User: The site on RsmD, a 16S rRNA methyltransferase from Candidatus Saccharibacteria, mixes charged side chains, hydrophobic strand residues and exposed backbone. How should a 66-residue minibinder meet such a varied surface?

The target is: MRVKLIAGKFGGRFIQAPPGSTTHPMGERVRSAMFDSLGEMVRGARVLDAFAGSGAIGLEALSRGAESVVFVERDRVAQRVIAENIANLGVDEQSIVIKTTVSNWLESMSVTEEFDIIFADPPYHNPQFSTVARLMGLLKPGGHMVLSHSGIGEVPIQNGIVVVDNRSYGGAHLTYFRKEISD

The starting binder is: GPVEKLARIARRHAPSDVAAFLLQDADEGQAREHLATAQEAAARTGDPRLRRKLREIIGEIRKRLQ

The two are predicted to dock like this:
């Protein structure tokens, strides 16, 4: 199965996706709208693609000029697909794939404010909002998180993190958060 | 080569993420190879910021090997 990268230096290129997925992956239209909303903040950004899947979100960020992406993915098939996509696009020096769950990664390291942008696209049937809230701590001041979710329930809340936008695309919802700049 | 490649990766990512990346699939021998590569990169670079990152990576690898 193939996924199209939409814009930037890899616009029009196809990447591979894990076979047999019935989860609700972010479609091309929603991904395009998300990156249009982020605009110029992607250029030069240090990015986290949490719950990476095929890596389409993080690879789109690199295509649009992100500095680097950390992909977190627990599934061995998805890990192999991400690695192949990274190699085929020639972005292996901009990319790190961490082969564990987001929760385990957060527990196993000294975590600091390191990302300009975090993408969180967890499975809608198990959105892991407590883990998503912990990810917000990795944002640099002024950094953004984009959370993909079903629109059911309340999105996570964290001190110093504000919701700056919400968009709906049928059964998919994107909530945009910003980390306040401390004075 | 591997020294130059590690240096380029280390410039772009947090040291703890680089260490996790290197060590997640490494046995003891491979971890020692990564340690040697990181030590050589730290010795060769003239960039103090990169050197600090590489020393932190080295520290993480040493903790694994204890």
């Amino acid at each position: 199965m193939r996924v199209k990268l939409i814009a930037g230096k890899f616009g029009g290129r196809f990447i591979q996706a894990p076979p047999g997925s019935t989860t609700h992956p972010m479609g091309e239209r929603v991904r395009s709208a998300m990156f249009d909303s982020l605009g110029e903040m992607v250029r030069g950004a240090r990015v986290l693609d949490a719950f990476a899947g095929s890596g389409a979100i993080g690879l789109e960020a690199l295509s649009r000029g992100a500095e680097s992406v950390v992909f977190v993915e627990r599934d061995r098939v998805a890990q192999r697909v991400i690695a192949e996509n990274i190699a085929n696009l020639g972005v292996d020096e901009q990319s790190i794939v961490i082969k564990t769950t987001v929760s385990n990664w957060l527990e196993s390291m000294s975590v600091t404010e390191e990302f300009d942008i975090i993408f969180a696209d967890p499975p809608y049937h198990n959105p892991q909002f407590s883990t998503v809230a912990r990810l917000m701590g990795l944002l640099k001041p002024g950094g953004h998180m984009v959370l993909s979710h079903s629109g059911i329930g309340e999105v996570p809340i964290q001190n110093g993190i504000v919701v700056v936008d919400n968009r709906s695309y049928g059964g998919a919802h994107l909530t945009y958060f910003r980390k306040e700049i401390s004075d | 080569g591997p020294v130059e490649k590690l240096a380029r990766i280390a410039r772009r990512h947090a040291p703890s993420d680089v260490a996790a990346f290197l060590l997640q699939d490494a046995d003891e021998g491979q971890a020692r190879e990564h340690l040697a590569t990181a030590q050589e990169a730290a010795a060769r670079t003239g960039d103090p910021r990169l050197r600090r990152k590489l020393r932190e990576i080295i520290g993480e690898i040493r903790k694994r090997l204890q």

Model: Each round compares a replacement with the current lead, the best design so far. Every structure and effect here is predicted, and none rests on measurement.

User: Binder R12, in helix 1, rests against target E67 and Q94, with a salt bridge to E67 and a backbone hydrogen bond to S68. What does R12->A do?

Model: Predicted binding is essentially unchanged, and the lead keeps arginine. Alanine retains only the backbone bond, while binder H13 gains contact with S68. The salt bridge seems dispensable here.

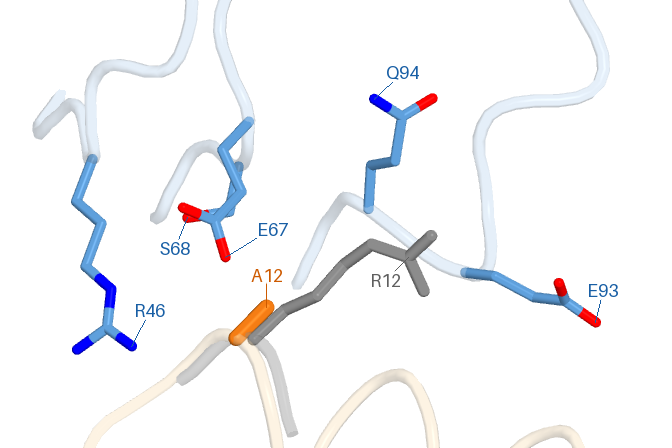
R12->A is shown near target E67, S68 and Q94, with the old side chain gray, the new one orange and target residues blue. Only one of the repeated predictions is pictured each time, with dashes for its possible hydrogen bonds; the text counts only contacts that most of the models share.

User: Binder K5, also in helix 1, forms a salt bridge with target D92. What about K5->N?

Model: Predicted affinity falls sharply, so K5 stays. The binder can no longer be placed reliably. Asparagine is shorter and uncharged, and probably cannot stand in for that ion pair.

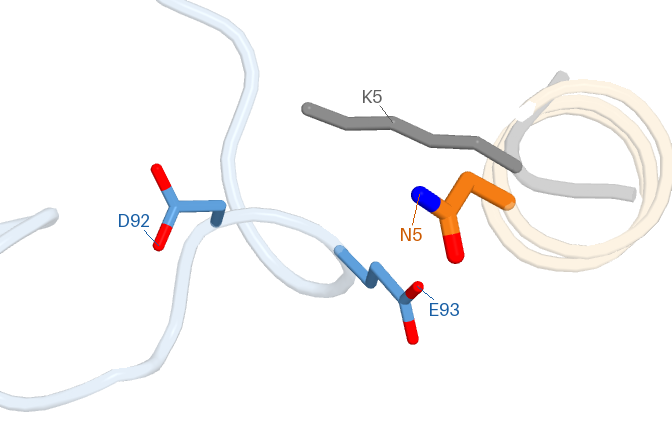
K5->N is shown beside target D92 and E93.

User: And R12->E, reversing the binder charge that pairs with target E67?

Model: It is strongly disfavored by the calculation and set aside, with no dependable binding geometry. Since alanine is tolerated, the likely trouble is repulsion from the target's nearby E67 and E93.

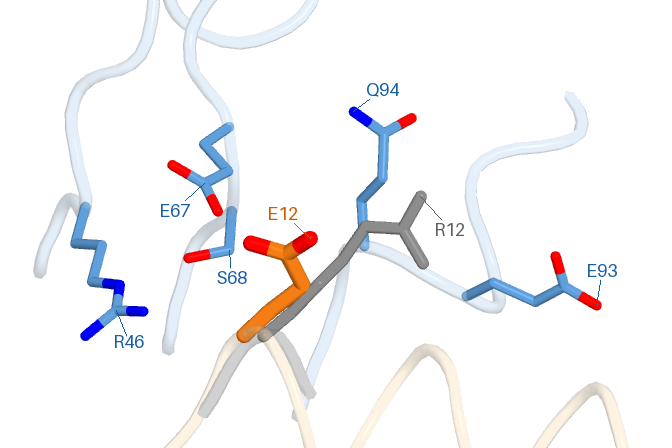
R12->E is shown with target R46, E67 and E93.

User: Binder H13, in the loop after helix 1, leans on target I96. How does H13->V fare?

Model: Predicted binding is improved, and this becomes the current lead. Valine touches target V70 as well as I96, and binder I9 gains contact with Q94 and S95. A nonpolar side chain plausibly suits these hydrophobic strand residues better than histidine's polar ring.

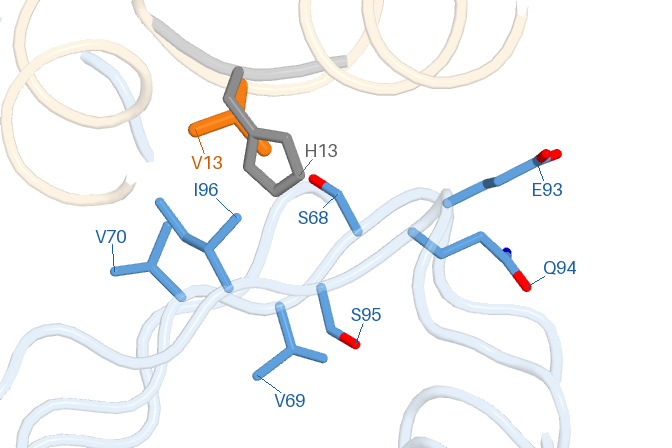
H13->V is shown among target V70, Q94, S95 and I96.

User: In this lead, binder R12 touches target E67, S68 and Q94 and keeps its salt bridge. Its backbone hydrogen-bonds to R46 and S68, and it also bonds to the backbone of E93. What follows from R12->Y?

Model: Predicted binding is greatly reduced, and arginine remains. No trustworthy arrangement emerges, so contacts cannot explain it. A stiff ring may fit poorly where flexible arginine lies along the surface.

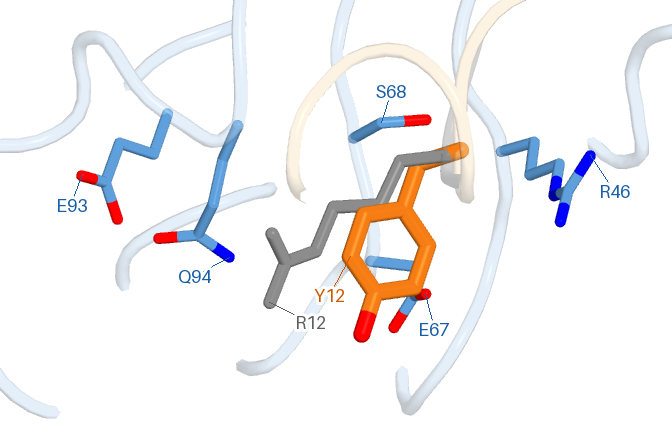
R12->Y is overlaid on the lead's pose near target E67, S68 and Q94.

User: Binder K5 now touches target E93 besides pairing with D92. What does K5->N do in this background?

Model: Again it is predicted to be severely deleterious and is dropped. The binder's placement is uncertain, suggesting that V13 cannot make up for the missing lysine.

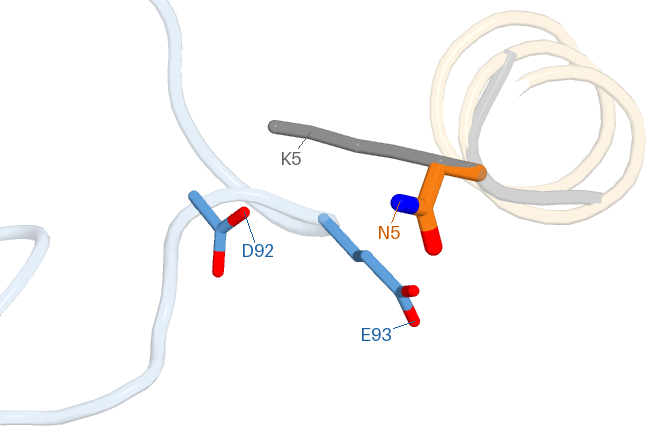
K5->N is overlaid on the lead's pose beside target D92 and E93.

User: What of R12->W, replacing the binder arginine that lies against target E67, S68 and Q94?

Model: Predicted affinity falls steeply, and the lead stands. The complex is too uncertain to interpret, although tryptophan may share tyrosine's problem of rigid bulk.

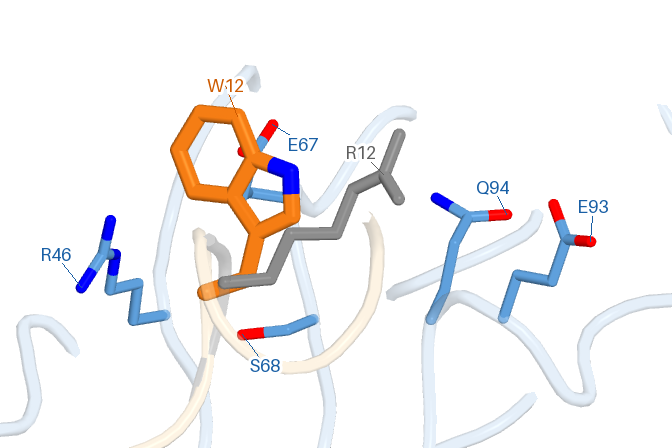
R12->W is superimposed on the lead's pose with target E67, S68 and Q94.

User: Binder R8, in helix 1, lies against target E93 and forms a salt bridge with it. How does the round with R8->H go?

Model: It is predicted to be neutral, and R8 is retained. Histidine still touches E93 without the salt bridge, so that charge pair apparently adds little.

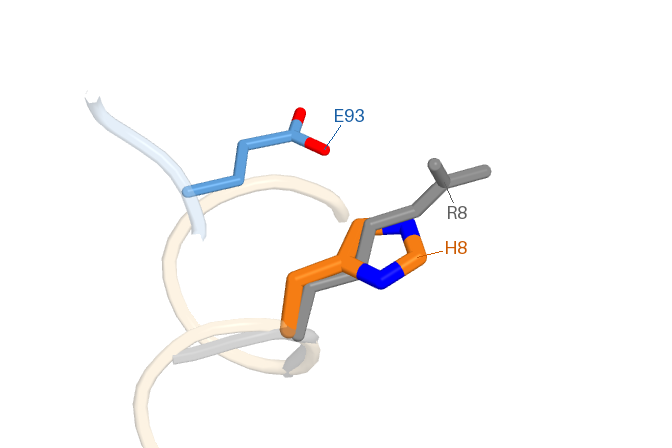
R8->H is shown next to target E93.

User: Binder V18, in helix 2, only grazes target I96. What happens with V18->L?

Model: The calculation strongly disfavors it, so valine stays. Leucine still just brushes I96, but binder I9 loses target Q94, S95 and I96 and meets E93 instead. The larger side chain may disturb how the binder's helices sit together, displacing I9.

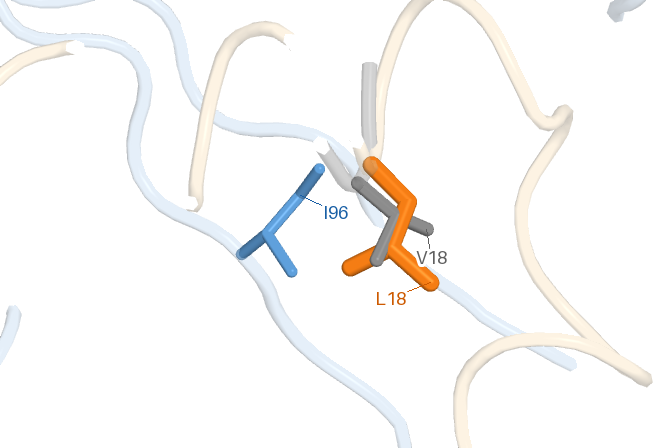
V18->L is shown near target I96.

User: And R12->G, removing the binder side chain beside target E67 and Q94 altogether?

Model: Predicted binding is much reduced, and glycine is not kept. There is no reliable bound structure to inspect. Glycine may loosen the helix and its backbone bonds to the target, which alanine would preserve, though the alanine result comes from the starting design.

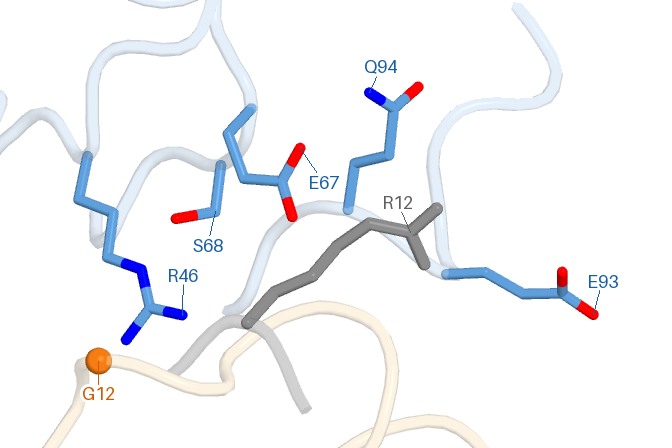
R12->G is laid onto the lead's pose near target R46, E67 and S68.

User: What does K5->Y do where the binder's lysine meets target D92 and E93?

Model: It is predicted to be highly deleterious, leaving the lead as it is. The binder has no well-defined placement. Neither a small nor a large neutral residue substitutes, which points to a need for the positive charge.

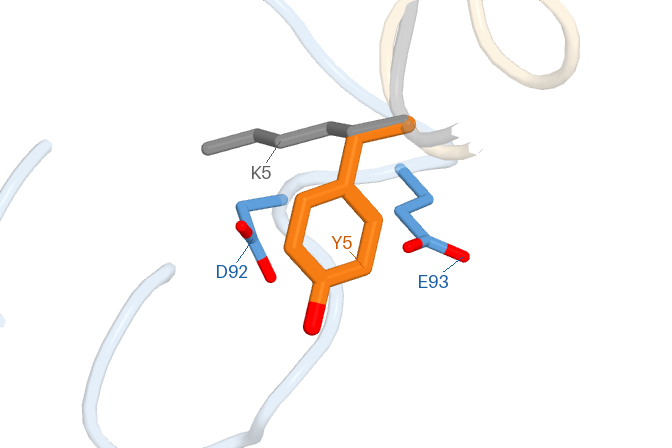
K5->Y is laid onto the lead's pose beside target D92 and E93.

User: Binder A20, in helix 2, scarcely reaches target I98. What about A20->I?

Model: Predicted affinity rises, and I20 joins V13 in the current lead. Isoleucine settles against target I98 and S108, probably burying hydrophobic surface that alanine leaves open. Elsewhere, binder I9 gains contact with E93, and binder R12 loses its salt bridge to E67.

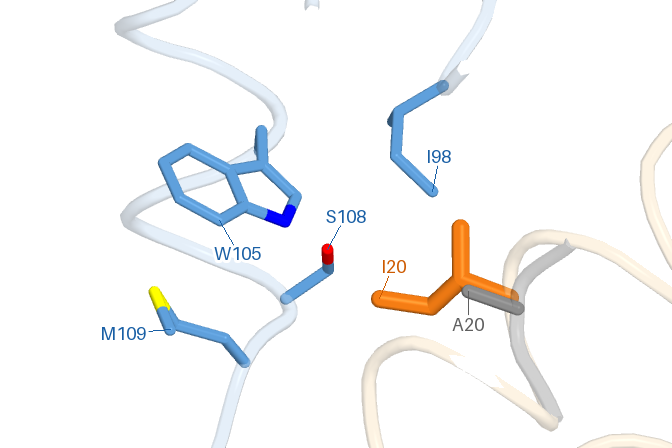
A20->I is shown with target I98, W105, S108 and M109.

User: Binder A14, in the loop, touches target V111 and E114. How does A14->S compare?

Model: Predicted binding is about unchanged, so alanine stays. Serine keeps the E114 contact and adds a hydrogen bond to it, but loses V111. The gain and loss may offset each other.

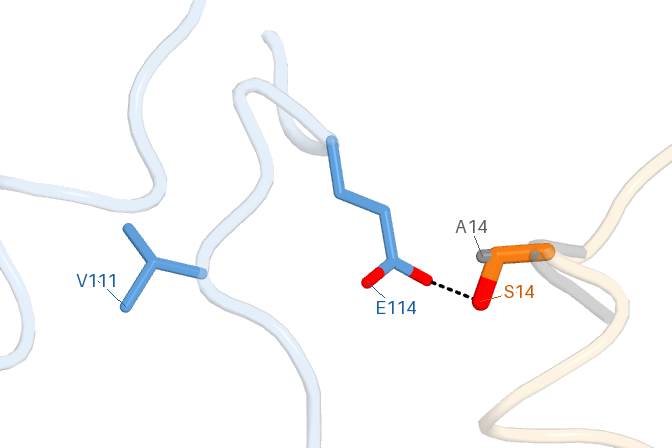
A14->S is shown beside target V111 and E114.

User: Binder V13 sits against target V70 and I96. What comes of V13->F?

Model: It is favored by the calculation and becomes the current lead. The ring keeps both contacts and extends over target S68, V69, Q94 and S95, and that broader coverage likely explains the gain. Binder R12 regains its E67 salt bridge, while binder K5 and I9 lose packing against D92 and E93, respectively.

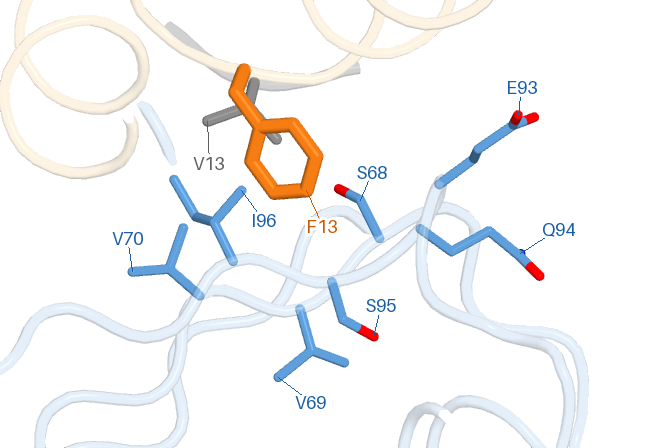
V13->F is shown among target S68, V69, V70, Q94, S95 and I96.

User: Binder Q24, in helix 2, hydrogen-bonds to the backbone of target V97 and K99 and rests on K99. What does Q24->D do?

Model: Predicted affinity falls markedly, and glutamine is kept. Aspartate still touches K99 and gains a salt bridge with it, but the backbone bonds disappear, as does binder D25's packing against K99. Aspartate is shorter and lacks the amide's hydrogen-bond donor, which the new charge pair apparently cannot make up for.

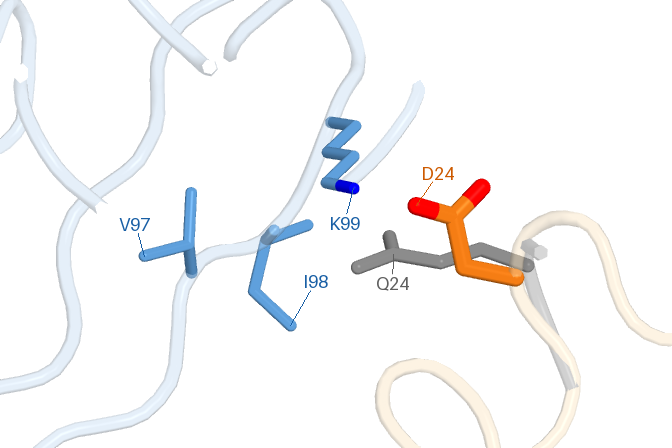
Q24->D is shown with target V97, I98 and K99.

User: Which design comes out best, and what does this target want?

Model: The best carries H13->F, reached through valine, and A20->I. Its predicted binding is greatly improved over the start, and its interface is modelled with confidence.

Its sequence is: GPVEKLARIARRFAPSDVAIFLLQDADEGQAREHLATAQEAAARTGDPRLRRKLREIIGEIRKRLQ

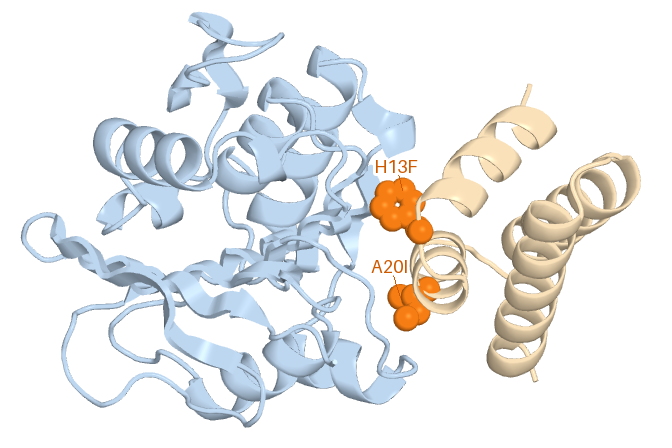
The final complex shows the target in pale blue and the binder in pale orange, with side chains that differ from the start as orange spheres.

The predictions favor hydrophobic coverage of the target's strands: an aromatic ring at binder position 13 over V70 and I96, and isoleucine at 20 against I98. They also favor lysine at 5 paired with target D92, and glutamine at 24 bonded to the backbone of V97 and K99. Binder D17, F21 and D25 meet target W105, I96 and K99, respectively, but no round tests their contribution.

The salt bridges from binder positions 8 and 12 appear less important, although 12 seems to need a helix-friendly residue that is neither acidic nor aromatic, such as arginine or alanine. The calculations argue against glycine there, and against uncharged residues at 5, leucine at 18, and trading the backbone hydrogen bonds at 24 for a salt bridge.